Client: Which surface of the target, a CheW-like domain-containing protein, does this minibinder cover?

Consultant: A patch of strands with a short helix and nearby loops, mixing hydrophobic side chains, charges and exposed backbone. All structures and binding outcomes here are computed, not measured.

Client: The target is: MLLIFRLEGESFGVSVDSVQEILDPQDPTPVPNADPFAYGLINVRGVVVPVIDVRRRLRMAPVDRKDTTRMIVLEHEIDGKMTKLAFSADAVDTVIEADLTALEKVPDLGASWPQSYLRGAIRRDDDLVVLLDTQTLFAPVMQSTAA

The starting binder is: GNNYGMKFVIRKGKGYYKVFVETKRIDDKKLLKKLIEEDLKEEDFKDKKSVKIIYMEIYIEEKDKIKALVKIKVN

Does Y55R+E57R make this binder stickier?

Consultant: Yes, it is predicted to be stickier, and becomes the running best. Binder Arg55 keeps tyrosine's contact with target Arg45 and adds a salt bridge to target Glu21. Replacing binder Glu57 sacrifices a salt bridge to that arginine but removes a negative charge beside the glutamate, plausibly easing repulsion.

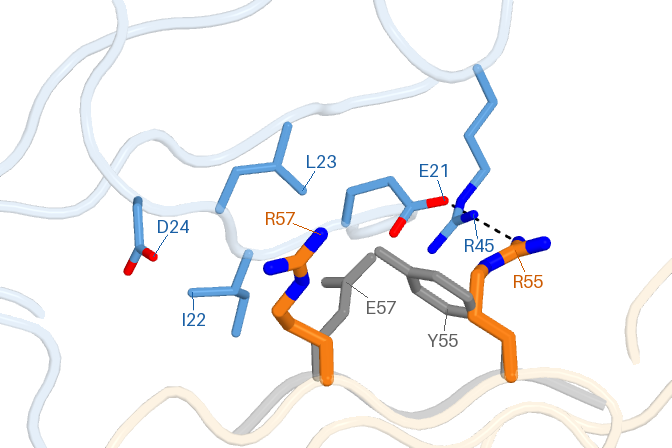
Y55R+E57R near target Glu21 and Arg45, with old side chains gray, new ones orange and target residues blue. Dashes in these pictures mark polar contacts in a single prediction; the description keeps to bonds found in a majority of the models.

Client: If we introduce F20D+K71R, should we expect improvement?

Consultant: No, expect a steep decline. In the running best, Phe20 rests on target Val16, Val19 and Val95, while binder Lys71 pairs with target Glu21. The variant cannot be placed reliably, perhaps because burying aspartate among valines is costly.

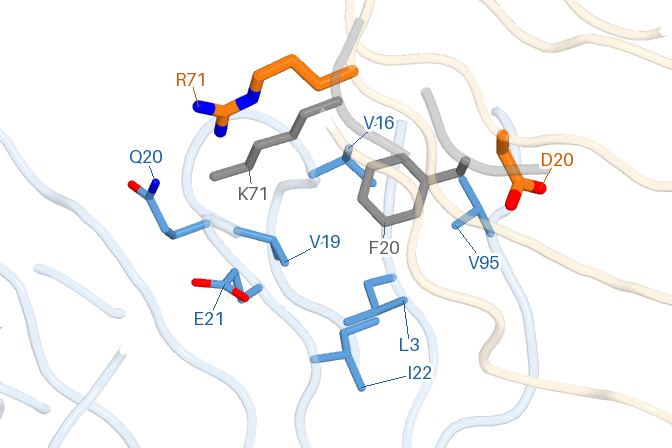
F20D+K71R near target Val16, Val19, Glu21 and Val95.

Client: Is binding enhanced by F20L+R57M?

Consultant: No, predicted binding is diminished. Of those target valines, binder Leu20 reaches only Val95. Binder Met57 gains contact with target Glu21, but that may not repay the lost ring.

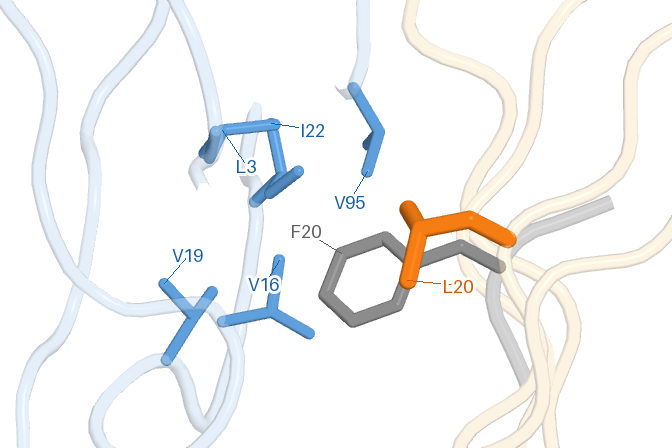
F20L near target Val16, Val19 and Val95.

Client: Does K18I+R55T make it stickier?

Consultant: No, it is modelled as less sticky. Binder Lys18 hydrogen-bonds to the backbone of target Val16, Asp17 and Val19, whereas isoleucine merely leans on target Gln20. Binder Thr55 also gives up the salt bridge to target Glu21. Either loss could matter.

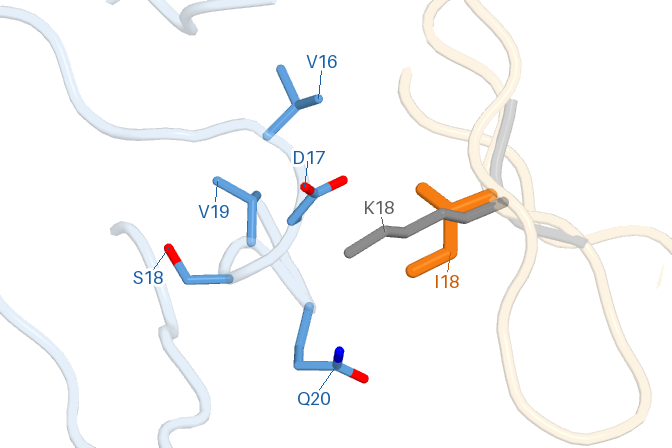
K18I near target Val16, Asp17, Val19 and Gln20.

Client: Should we expect E22F+Y59L to improve it?

Consultant: No, expect a large decline. Binder Glu22 hydrogen-bonds to target Thr94, and binder Tyr59 lies against target Ile22 and Val92. Their replacements yield no trustworthy bound arrangement, so the cause stays uncertain.

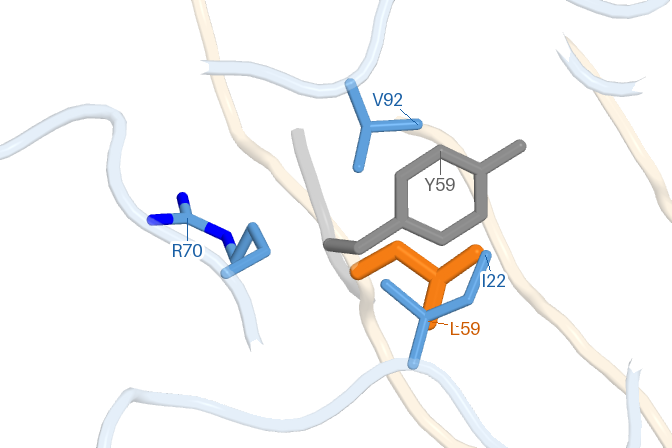
Y59L laid onto the earlier design's pose, near target Ile22, Arg70 and Val92.

Client: Does Y59M+L69Y enhance binding?

Consultant: No, computed binding is diminished. Binder Met59 keeps target Val92 but loses Ile22. Binder Tyr69 adds contact with that isoleucine and a bond to target Gln20's backbone, yet other hydrogen bonds to target Gln20 and Thr94 disappear. Methionine may fill this site less well than a ring.

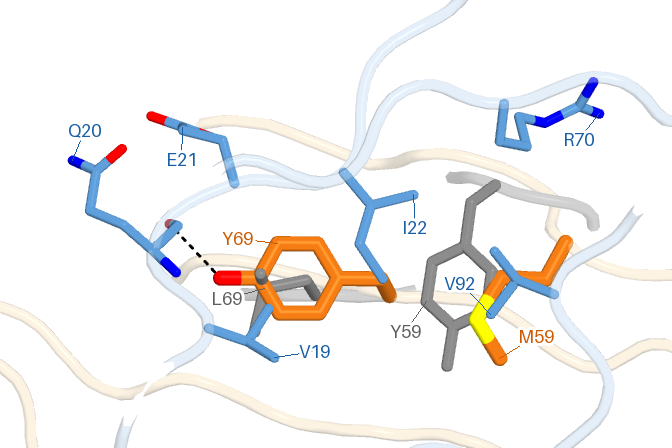
Y59M+L69Y near target Gln20, Ile22 and Val92.

Client: Is the binder stickier with R11G+L69A?

Consultant: No, it is predicted to be far less sticky, with no dependable placement. Binder Arg11 touches target Met1 and Val16 and pairs with Asp17, while binder Leu69 meets target Glu21. Trimming both probably removes that support, and glycine may loosen the strand.

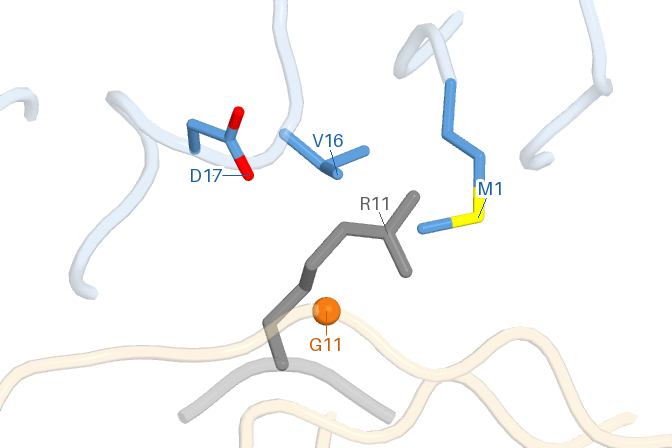
R11G near target Met1, Val16 and Asp17.

Client: With K18V+I60R, should we expect improvement?

Consultant: No, expect no meaningful change. Binder Val18 loses lysine's hydrogen bonds, while binder Arg60 bonds to target Val92's backbone, where isoleucine hardly reached. Binder Arg11 also trades its salt bridge for backbone bonds. Gains and losses may cancel.

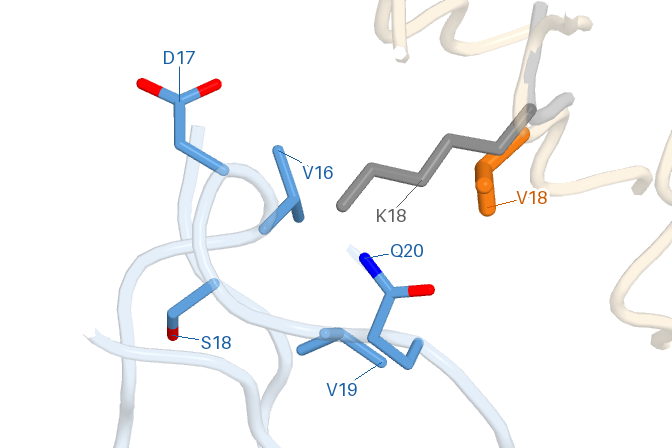
K18V near target Val16, Asp17 and Val19.

Client: Is binding enhanced by I60N+K67R?

Consultant: Yes, predicted binding is enhanced, making this the running best. Binder Asn60 hydrogen-bonds to target Val92's backbone, which isoleucine's side chain cannot do. Binder Arg67 rests on target Thr94, replacing lysine's bond to target Asp93's backbone. Either substitution could be responsible.

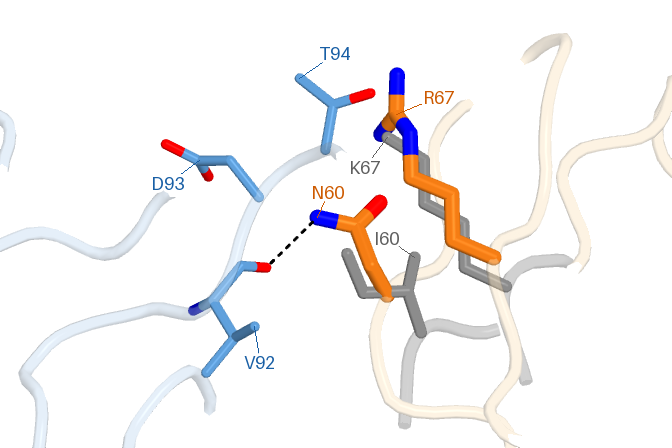
I60N+K67R near target Val92, Asp93 and Thr94.

Client: Does R67S+L69A make it stickier?

Consultant: No, it is modelled as less sticky. Binder Ser67 loses the packing against target Thr94, and binder Ala69 only grazes target Ile22, where leucine covered both it and target Glu21. The replacements seem too short.

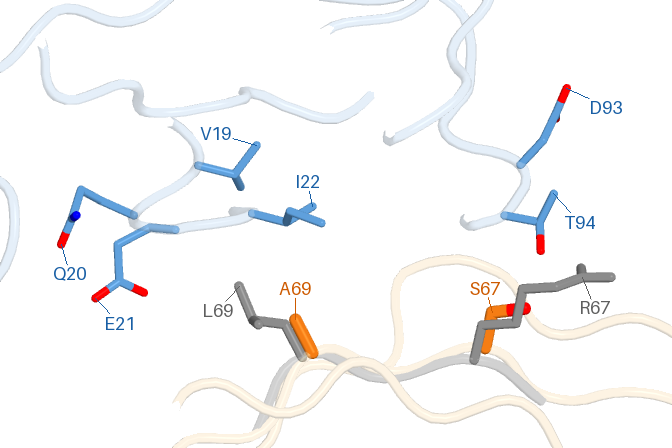
R67S+L69A near target Glu21, Ile22 and Thr94.

Client: If we introduce F20L+R55K, should the binder improve?

Consultant: No, expect a sharp decline. Binder Leu20 keeps target Val16 and Val95 but loses Leu3 and Val19. Binder Lys55 preserves arginine's contacts, so the missing ring is the likelier cause, though binder Arg11 and Lys71 also lose contacts.

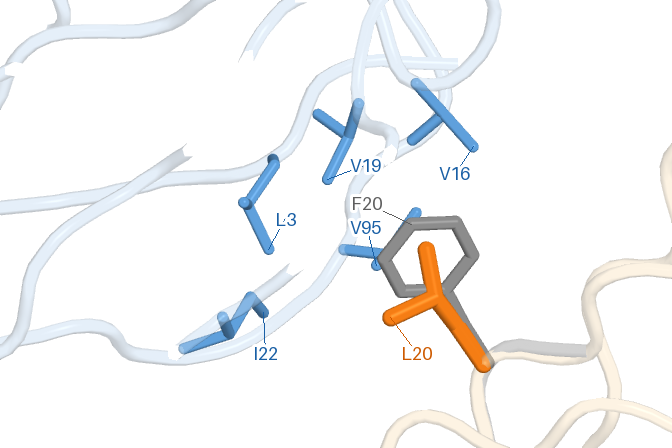
F20L near target Leu3, Val16, Val19 and Val95.

Client: Is binding enhanced by Y16F+K71A?

Consultant: No, it is essentially unaltered in the prediction. Binder Tyr16 and Lys71 give up hydrogen bonds to target Gln20, and the lysine's salt bridge to target Glu21 goes too. These links appear dispensable, perhaps because water competes for them.

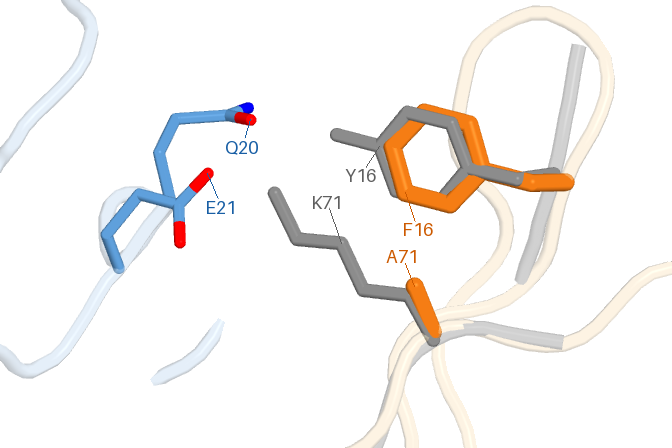
Y16F+K71A near target Gln20 and Glu21.

Client: Does K18M+Y59D make it stickier?

Consultant: No, expect it to be much less sticky, with no credible bound structure. Methionine cannot supply binder Lys18's hydrogen bonds, and replacing binder Tyr59 with aspartate would put charge against target Ile22 and Val92, probably a poor match.

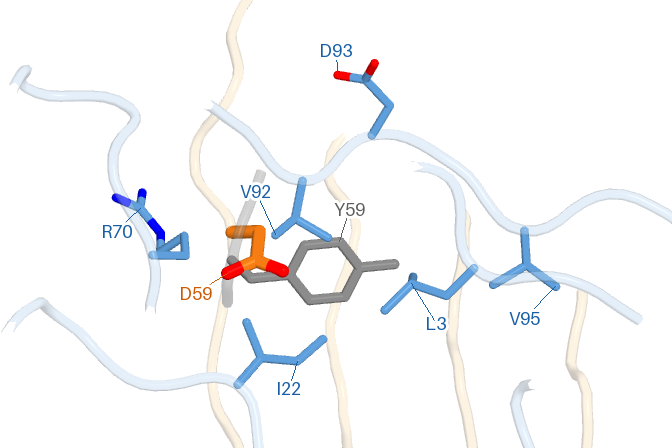
Y59D laid onto the earlier design's pose, near target Ile22, Arg70 and Val92.

Client: Should we expect improvement from R55N+Y59F?

Consultant: No, expect about the same binding. Binder Phe59 retains tyrosine's contacts and adds target Leu3, suggesting the hydroxyl is unnecessary. Binder Asn55 exchanges the salt bridge with target Glu21 for a hydrogen bond to target Arg45.

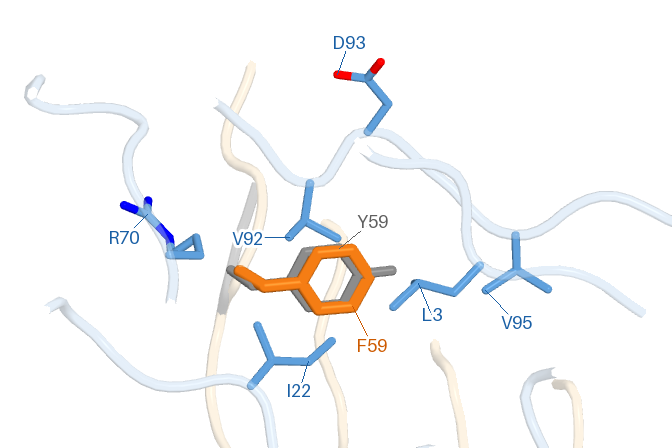
Y59F near target Leu3, Ile22 and Val92.

Client: Does G13E+R57S enhance binding?

Consultant: Yes, computed binding is enhanced, and this becomes the running best. Binder Glu13 just brushes target Gln20, where glycine had no lasting contact. Binder Ser57 drops the salt bridge that arginine by now makes with target Asp24. Those contacts don't explain the gain, although binder Tyr59, Asn60 and Arg67 add contacts with target Leu3, Asp93 and Thr94, respectively.

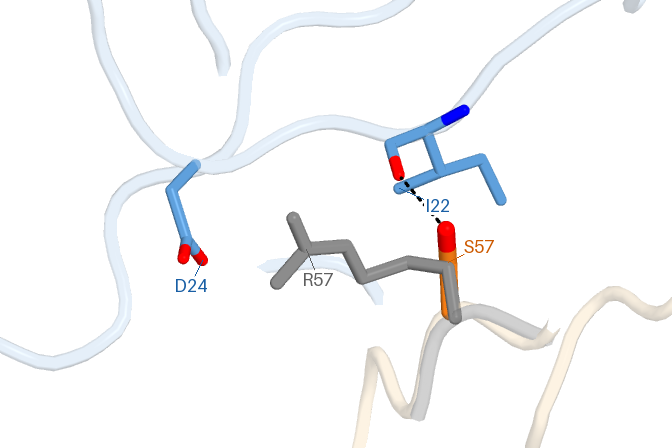
R57S near target Ile22 and Asp24.

Client: Does R55Q+R67H make it stickier?

Consultant: No, it is predicted to be about equally sticky. Binder Gln55 hydrogen-bonds to target Glu21 and Arg45, without arginine's like charge beside the latter. Binder His67 preserves the contacts with target Thr94, which may be why little changes.

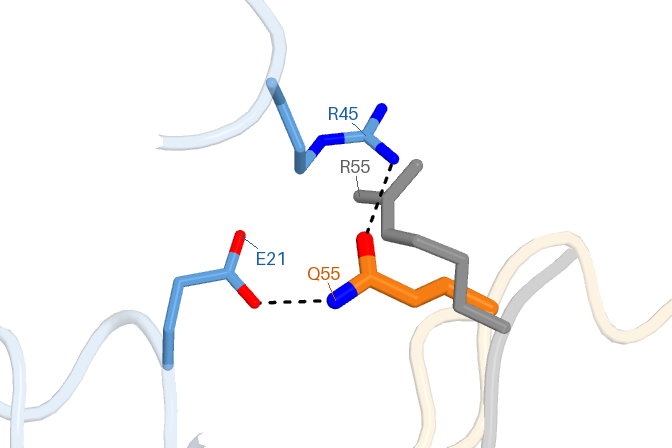
R55Q near target Glu21 and Arg45.

Client: Which design is best overall?

Consultant: The one carrying G13E+Y55R+E57S+I60N+K67R, predicted to bind far better than the start, with a confidently modelled interface.

Its sequence is: GNNYGMKFVIRKEKGYYKVFVETKRIDDKKLLKKLIEEDLKEEDFKDKKSVKIIRMSIYNEEKDKIRALVKIKVN

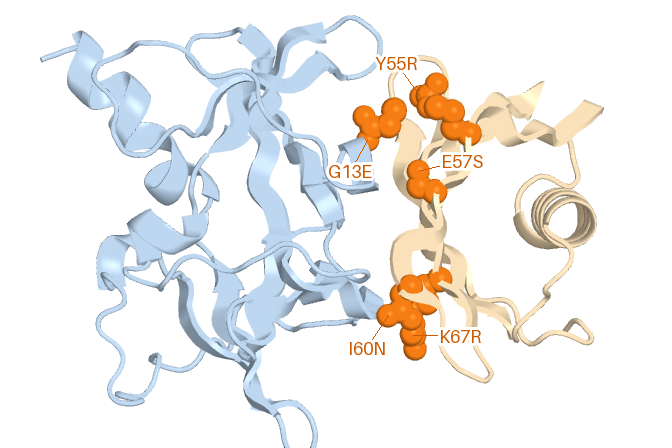
The whole final complex, with the target pale blue, the binder pale orange and side chains that differ from the start as orange spheres.

Client: What does this target want from a binder?

Consultant: Substitutions come in pairs here, so individual roles are inferred. The predictions favor aromatic rings at two binder positions: phenylalanine at 20, against target Leu3, Val16, Val19 and Val95, and tyrosine or phenylalanine at 59, against target Leu3, Ile22 and Val92.

Around them, they favor binder Arg11 beside target Asp17, binder Leu69 over target Glu21 and Ile22, binder Asn60 bonding to target backbone, and arginine or histidine at binder position 67 reaching target Thr94. On the binder, position 55 accepts several polar residues and 57 does well with serine. Lys18 is a reasonable keep, though its loss can apparently be offset, while Tyr16's hydroxyl and Lys71 look optional.

The predictions argue against shrinking either central ring, putting aspartate in its place, or trimming binder Leu69 together with Arg11 or Arg67.